# Minibinder edits against ribonuclease P protein

The target is the ribonuclease P protein component from Muriicola.

Target sequence: MRFTFPKEEKLKREKQIREVFDKGTSITVFPLKLIFLRTENKISKFQVGFTVPKKNFREAVQRNRIKRLLREAYRLNKHRIFNKSEGSYALMFLYLGKEMTSFQDVETTLRKVFEKFLTRMDDEKADS

Starting binder: MKKKLIREFKRRLKKAKKKVKGKGSKSKKKALKAAKDFLNRGKYEGDPELEEIAELAISEFEYLLENQ

Computed backbone of the complex, before any changes:
Amino acid sequence: MRFTFPKEEKLKREKQIREVFDKGTSITVFPLKLIFLRTENKISKFQVGFTVPKKNFREAVQRNRIKRLLREAYRLNKHRIFNKSEGSYALMFLYLGKEMTSFQDVETTLRKVFEKFLTRMDDEKADS
Amino acid sequence: MKKKLIREFKRRLKKAKKKVKGKGSKSKKKALKAAKDFLNRGKYEGDPELEEIAELAISEFEYLLENQ
């Protein structure tokens, strides 16, 4: 299994970005928030974005380091939700912390977010 | 009173987002500045719900500007 983050998996279309923020469902496990929205994308199952508020980290180097940690944690762990969710999703990760973090802490938190994501998928499927 | 302020803030934010839909980075930067200025007018300072709504809107604009 390859742990990749290809170009087509990036959330970059303005319409999709606006829709995930406007209509998406949120899961928070501090310092991470995931906003997700089901999509009809046929090219990639997940379309993913990572954002770090400028309010908490004024230097781009700091924000880019956190984004890299998030992207790596996602890339190495996306298999945990890939085969257990139906349909395609837009995923937006927000880093809510005010302090720099480690890969280990980000990965641990992201795995907890993924557990809650799968629980939400099961609940929504049972209600339909 | 607090519920009315939240509704007014959400309404103004929704209008600002709609106004810049599909427009270039200059328009989005102007809308982002307006959202920050609106939050900083003191009416909404310290309210956790209003701060979250504002932070999400700011994050949306910051991400859009970054990915143009």

The structures and binding effects described here are all predicted by computation, not measured.

## Around the target's Arg18, Phe21 and Asp22

Round 1 makes the edit E60I in the starting binder, which comes out far behind in the prediction. In the start, Glu60 of helix 3 lies against the target's Arg18 and Phe21; with isoleucine, the binder cannot be placed reliably. An acid may suit the neighbourhood of that arginine better than a branched hydrocarbon does. The start remains the template, the best design so far, on which the next round builds.

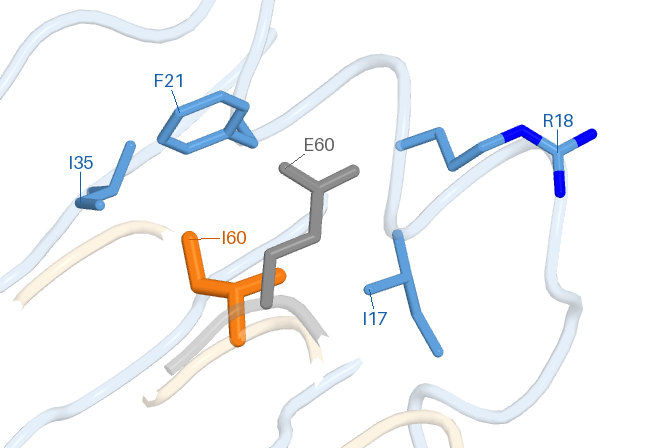
E60I beside the target's Ile17, Arg18, Phe21 and Ile35, with the old side chain in gray, the new one in orange and target residues in blue. Here and below, any dashes link polar atoms that lie close in one sampled model; the text goes by what most predictions agree on, which may be fewer bonds.

With K21A, round 2 is expected to give a stronger binder, and this becomes the template. The binder's Lys21, in a loop, rests on the target's Arg18, whereas alanine only grazes Arg18 and Glu14. Removing a positive charge from beside the arginine probably helps. The binder's Lys17 also trades a backbone hydrogen bond to Arg18 for a salt bridge with the target's Asp22, although the binder's Glu60 now sits near that same acid.

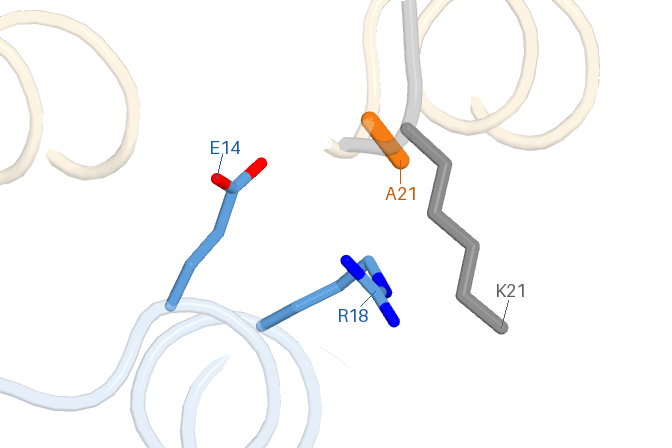
K21A with the target's Glu14 and Arg18.

Round 3 combines A21G and S59V and comes out behind in the prediction, so neither is kept. In helix 3, Ser59 touches the target's Phe21, and valine reaches Thr51, Pro53 and Leu94 as well. The binder's Leu64 gains contact with the target's Arg18, but its Gly22 loses a backbone hydrogen bond to the target's Glu14. A second glycine might loosen the loop, or valine might crowd its site; the two effects cannot be separated.

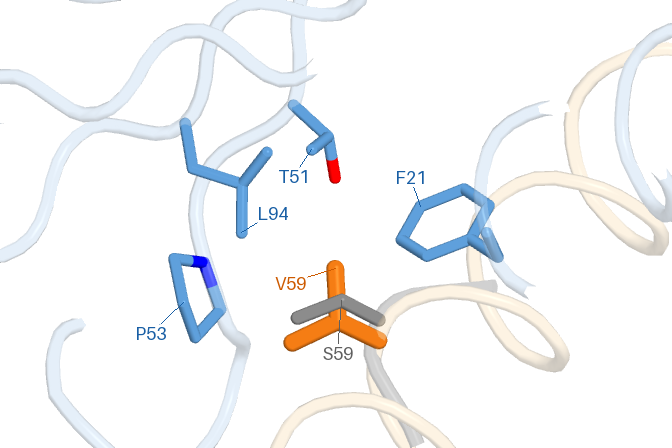
S59V among the target's Phe21, Thr51, Pro53 and Leu94.

K14Q, S27A and G42A, made together in round 4, come out ahead in the prediction and all enter the template. In helix 1, Lys14 has no lasting target contact, while glutamine hydrogen-bonds to the target's Asp22. The binder's Lys28 also settles against the target's Glu14. Neither new alanine engages the target, but alanine favors helices and could steady helix 2. No single edit can be credited.

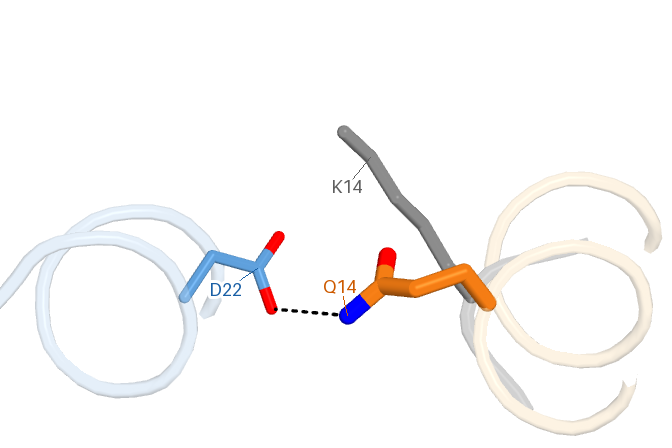
K14Q with the target's Asp22.

## Behind the contact surface

Round 5 introduces K43E and E45L, and the result is expected to be a much weaker binder. Both positions are in helix 2, without regular target contact in the template, and the variant has no dependable docked position. Contacts do not explain this, and both edits are dropped.

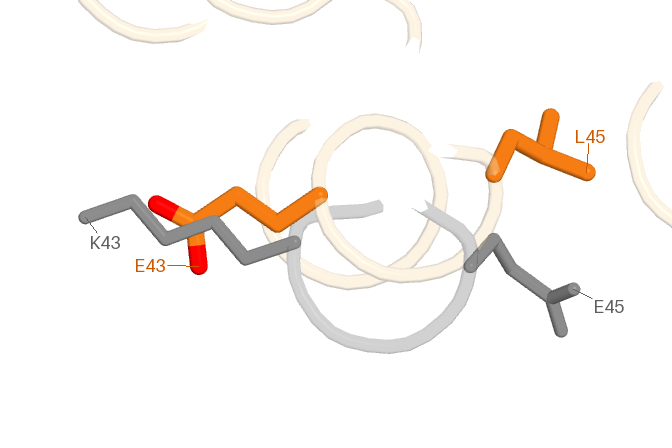
K43E and E45L laid onto the template's pose, with no target residue near enough to draw.

N40A, in round 6, comes out about level in the prediction and is not kept. Neither side chain engages the target from this position in helix 2. Elsewhere, the binder's Lys28 and Glu55 fit less closely against the target's Glu14 and Lys55, at no evident cost.

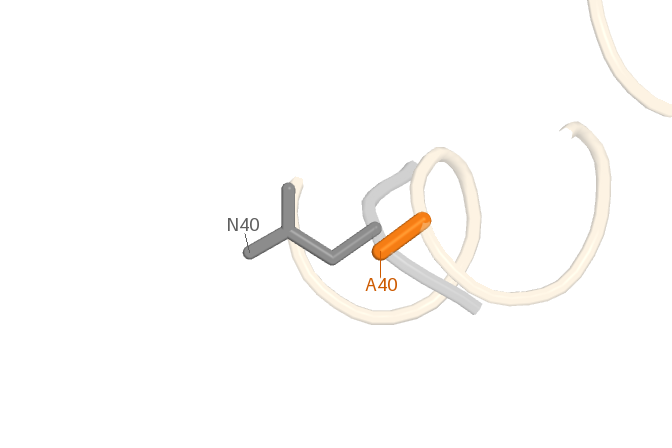
N40A, with no target residue in range.

Round 7 tries A16V, which is expected to be a stronger binder and becomes the template. Neither alanine nor valine at this helix 1 position holds a target contact, so the interface offers no explanation. Valine might fill space within the binder better.

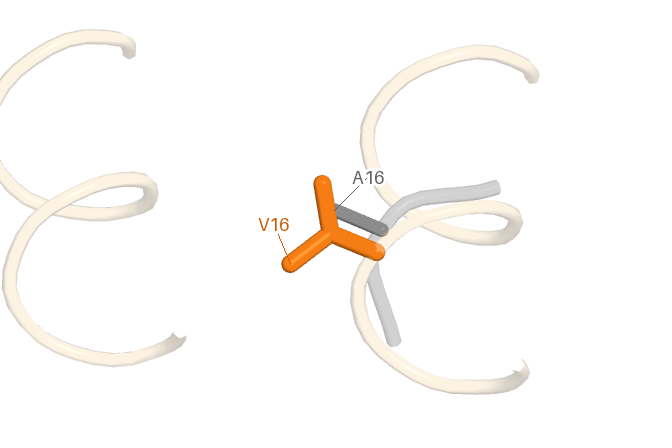
A16V, with no target residue close enough to show.

## Helix 3 and the target's central patch

The edits of round 8 are Q14Y, E52D and Y63H, which together come out behind in the prediction and are discarded. The binder's Tyr63 lies among the target's Ile17, Gly49, Phe50, Thr51 and Met92 and hydrogen-bonds to the backbone of Leu11. The smaller histidine keeps Ile17, Thr51 and Met92, but bonds to the backbone of Phe50 instead. The binder's Asp52, shorter than glutamate, loses the salt bridge to the target's Lys33, and its Tyr14 merely brushes the target's Asp22, where glutamine makes a hydrogen bond. Any of these losses could matter.

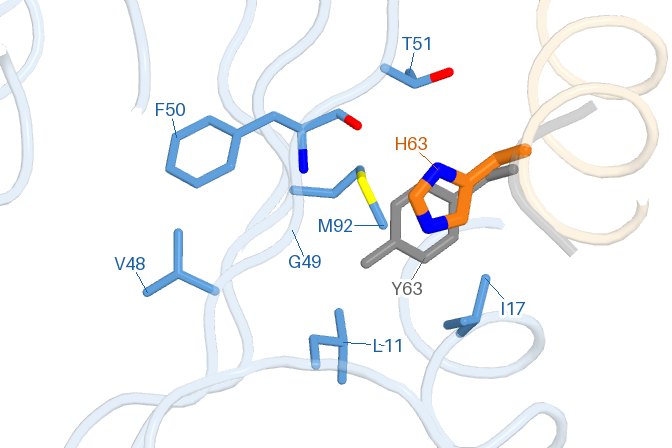
Y63H among the target's Leu11, Ile17, Gly49, Phe50, Thr51 and Met92.

For round 9, K17I, A21L and E66Q are expected to give a weaker binder, leaving the template unchanged. The binder's Ile17 gives up lysine's salt bridge to the target's Asp22 and leans on Arg18, which binder position 21 touches as either alanine or leucine. The binder's Glu66 pairs with the target's Arg63 and Lys67, while neutral glutamine keeps only a hydrogen bond and contact with Lys67. The lost charge pairs plausibly outweigh a new one between the binder's Glu60 and the target's Arg18.

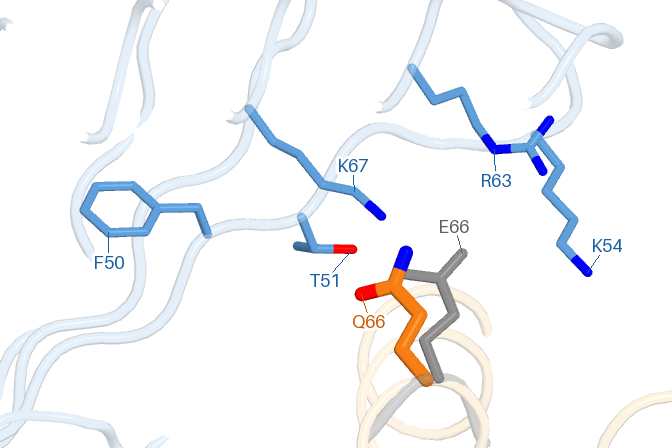
E66Q near the target's Lys54, Arg63 and Lys67.

In round 10, L64K comes out far behind in the prediction and is set aside. The binder's Leu64 covers the target's Ile17 and touches Glu14; with lysine, no trustworthy complex emerges. Although lysine could in principle pair with Glu14, this spot seems to need a nonpolar side chain against the isoleucine.

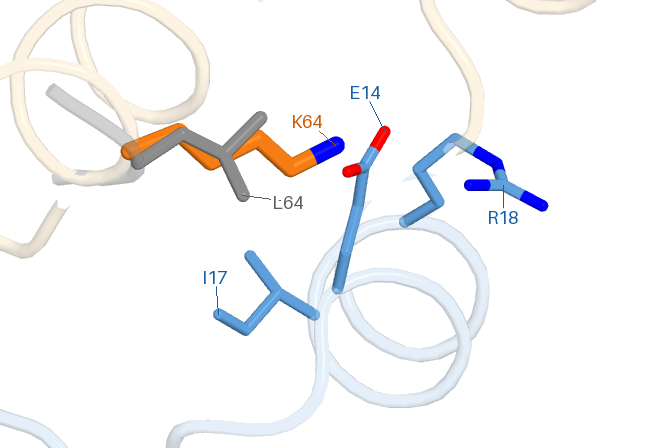
L64K laid onto the template's pose, beside the target's Glu14, Ile17 and Arg18.

A much weaker binder is expected from E62M in round 11, and the template stays. The binder's Glu62 rests against the target's Lys54 and hydrogen-bonds to its backbone. Methionine keeps the contact but not the bond, which suggests that the carboxylate matters more here than side-chain length.

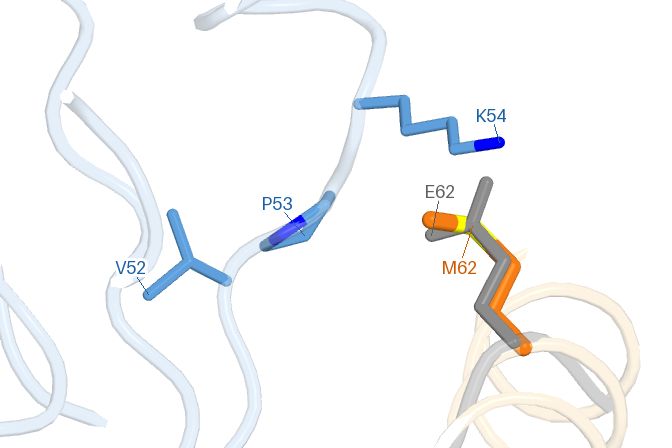
E62M beside the target's Val52, Pro53 and Lys54.

## The rim and the binder's outer positions

Round 12 pairs R41E with N67Q, comes out ahead in the prediction, and supplies the new template. At the end of helix 3, Asn67 has no persistent target contact, while the longer glutamine just reaches the target's Leu11, Lys12 and Ile17. Position 41 in helix 2 stays clear of the target, though the added negative charge might suit so basic a partner. Either edit could be responsible.

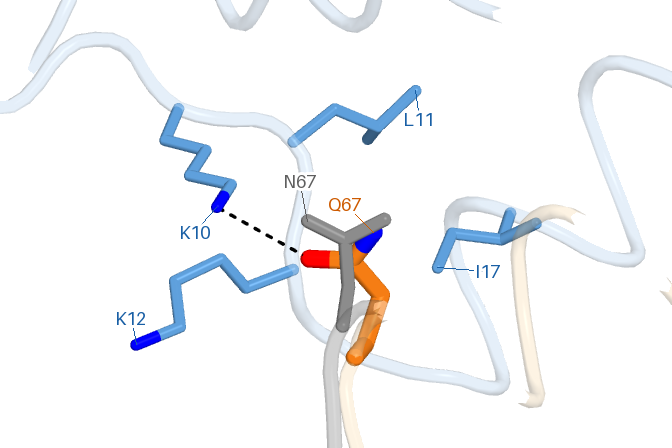
N67Q near the target's Lys10, Leu11, Lys12 and Ile17.

K3R and K43E, in round 13, are expected to leave binding about the same and are not adopted. These positions, in helices 1 and 2, make no sustained target contact before or after. The binder tolerates Glu43 in this pairing, unlike in round 5.

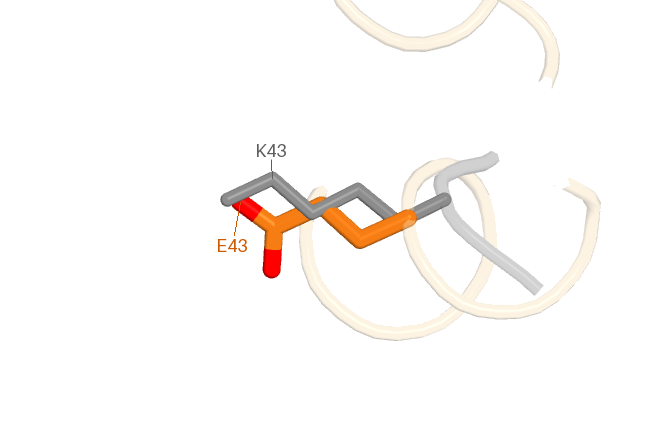
K43E, with no target residue within drawing distance.

Round 14 makes K33R, K43E and S59A, and comes out far behind in the prediction; none is retained. The variant's position on the target is uncertain. Of the original binder residues, only Ser59 touches the target, at Phe21, while Lys33 and Lys43 sit apart in helix 2. The loss cannot be pinned on the interface edit, since the other two come with it.

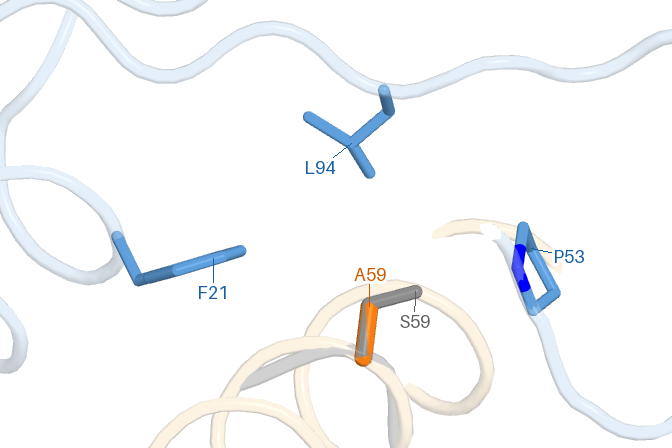
S59A laid onto the template's pose, near the target's Phe21, Pro53 and Leu94.

With K3R and Q68M, round 15 comes out roughly even in the prediction, and the template holds. The edits lie at opposite ends of the binder chain, and none of the old or new side chains engages the target, which fits the lack of change.

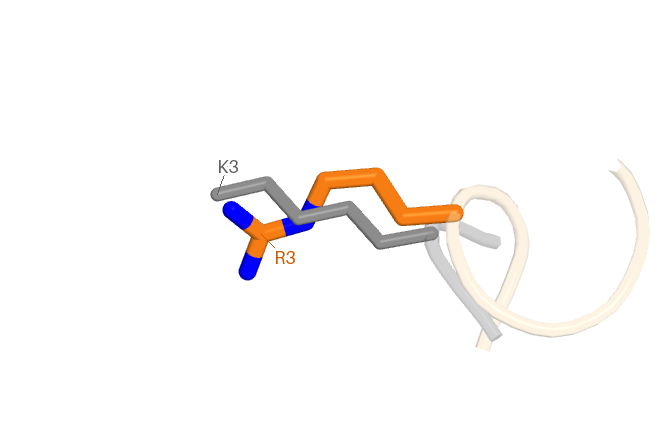
K3R, with no target residue near enough to appear.

Round 16 makes K43E alone, which is expected to be a much weaker binder and is not kept. Position 43 still makes no regular target contact, yet the binder shifts and its Leu56 leaves the target's Lys33. The effect is presumably indirect. Contacts do not reveal why the same edit is tolerated alongside K3R in round 13.

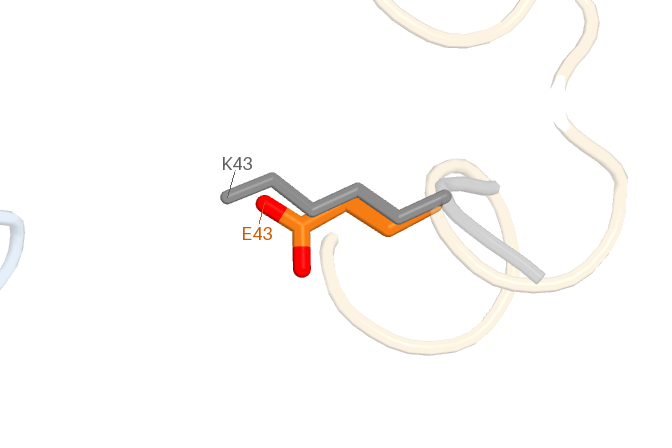
K43E with the old binder laid onto the new pose, and no target residue close enough to draw.

## Across the target's Phe21 and lysines

A21N and E60A make up round 17, which comes out far behind in the prediction and is dropped. In the template, the binder's Ala21 now sits against the target's Arg18, and its Glu60 lies on the target's Phe21, close to Asp22. The variant finds no convincing placement. Alanine removes the like-charge pairing with Asp22, so, read with round 1, this hints that glutamate is worth that strain, though A21N may share the blame.

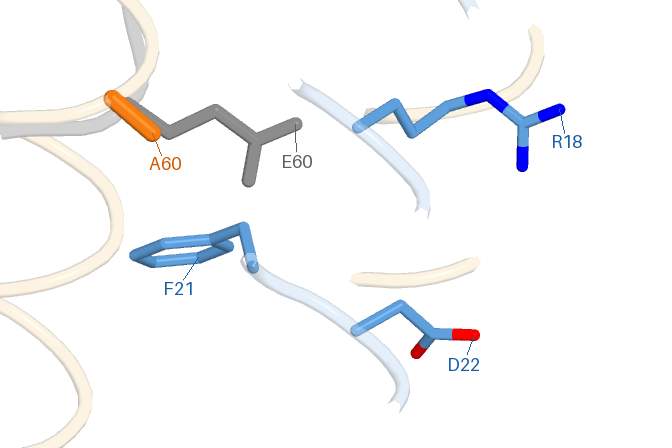
E60A near the target's Arg18, Phe21 and Asp22.

Round 18 puts E55R, L56K and E62K into helix 3; the variant is expected to be a much weaker binder and is not carried forward. Arginine at binder position 55 turns a salt bridge with the target's Lys55 into a meeting of like charges. The binder's Lys56 leaves leucine's contact with the target's Lys33 for a hydrogen bond to the backbone of Phe21. The binder's Lys62 loses the backbone bond to the target's Lys54 and hardly reaches it. Together, the edits probably put too much positive charge against a lysine-rich surface.

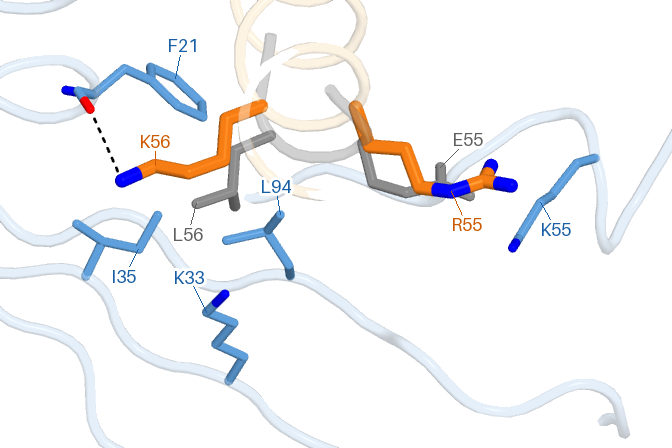
L56K and E55R near the target's Phe21, Lys33, Ile35, Lys55 and Leu94.

## What the target wants from a binder

The best design is the round 12 template, carrying K14Q, A16V, K21A, S27A, R41E, G42A and N67Q. It comes out far ahead of the start in the prediction, with a confidently modelled interface.

Final binder: MKKKLIREFKRRLQKVKKKVAGKGSKAKKKALKAAKDFLNEAKYEGDPELEEIAELAISEFEYLLEQQ

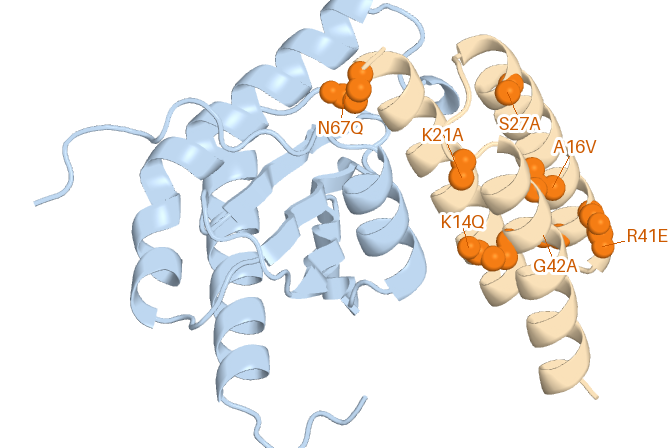
The final complex, with the target in pale blue, the binder in pale orange and side chains that differ from the start as orange spheres.

The predictions favor keeping the binder's helix 3 contacts, with a nonpolar centre. Leu64 covers the target's Ile17, and Tyr63 spans the patch from Ile17 to Met92 while bonding to the backbone of Leu11. Ser59 meets the target's Phe21 and Leu56 its Lys33. Of these positions, only 64 is tested by a single edit.

Around that centre, the predictions favor glutamates. The binder's Glu52, Glu55 and Glu66 pair with the target's Lys33, Lys55 and Lys67, its Glu62 bonds to the backbone of the target's Lys54, and its Glu60 lies on the target's Phe21. The evidence is most direct at positions 60 and 62.

Beyond helix 3, the favored design offers Gln14 and Lys17 to the target's Asp22, Lys28 and the Gly22 backbone to the target's Glu14, and a small, uncharged Ala21 to the target's Arg18. Valine is preferred to alanine at binder position 16, despite making no steady contact.

The predictions argue against lysine at binder positions 21 and 64, nonpolar replacements for Glu60 or Glu62, added positive charge facing the target's lysines, and K43E on its own.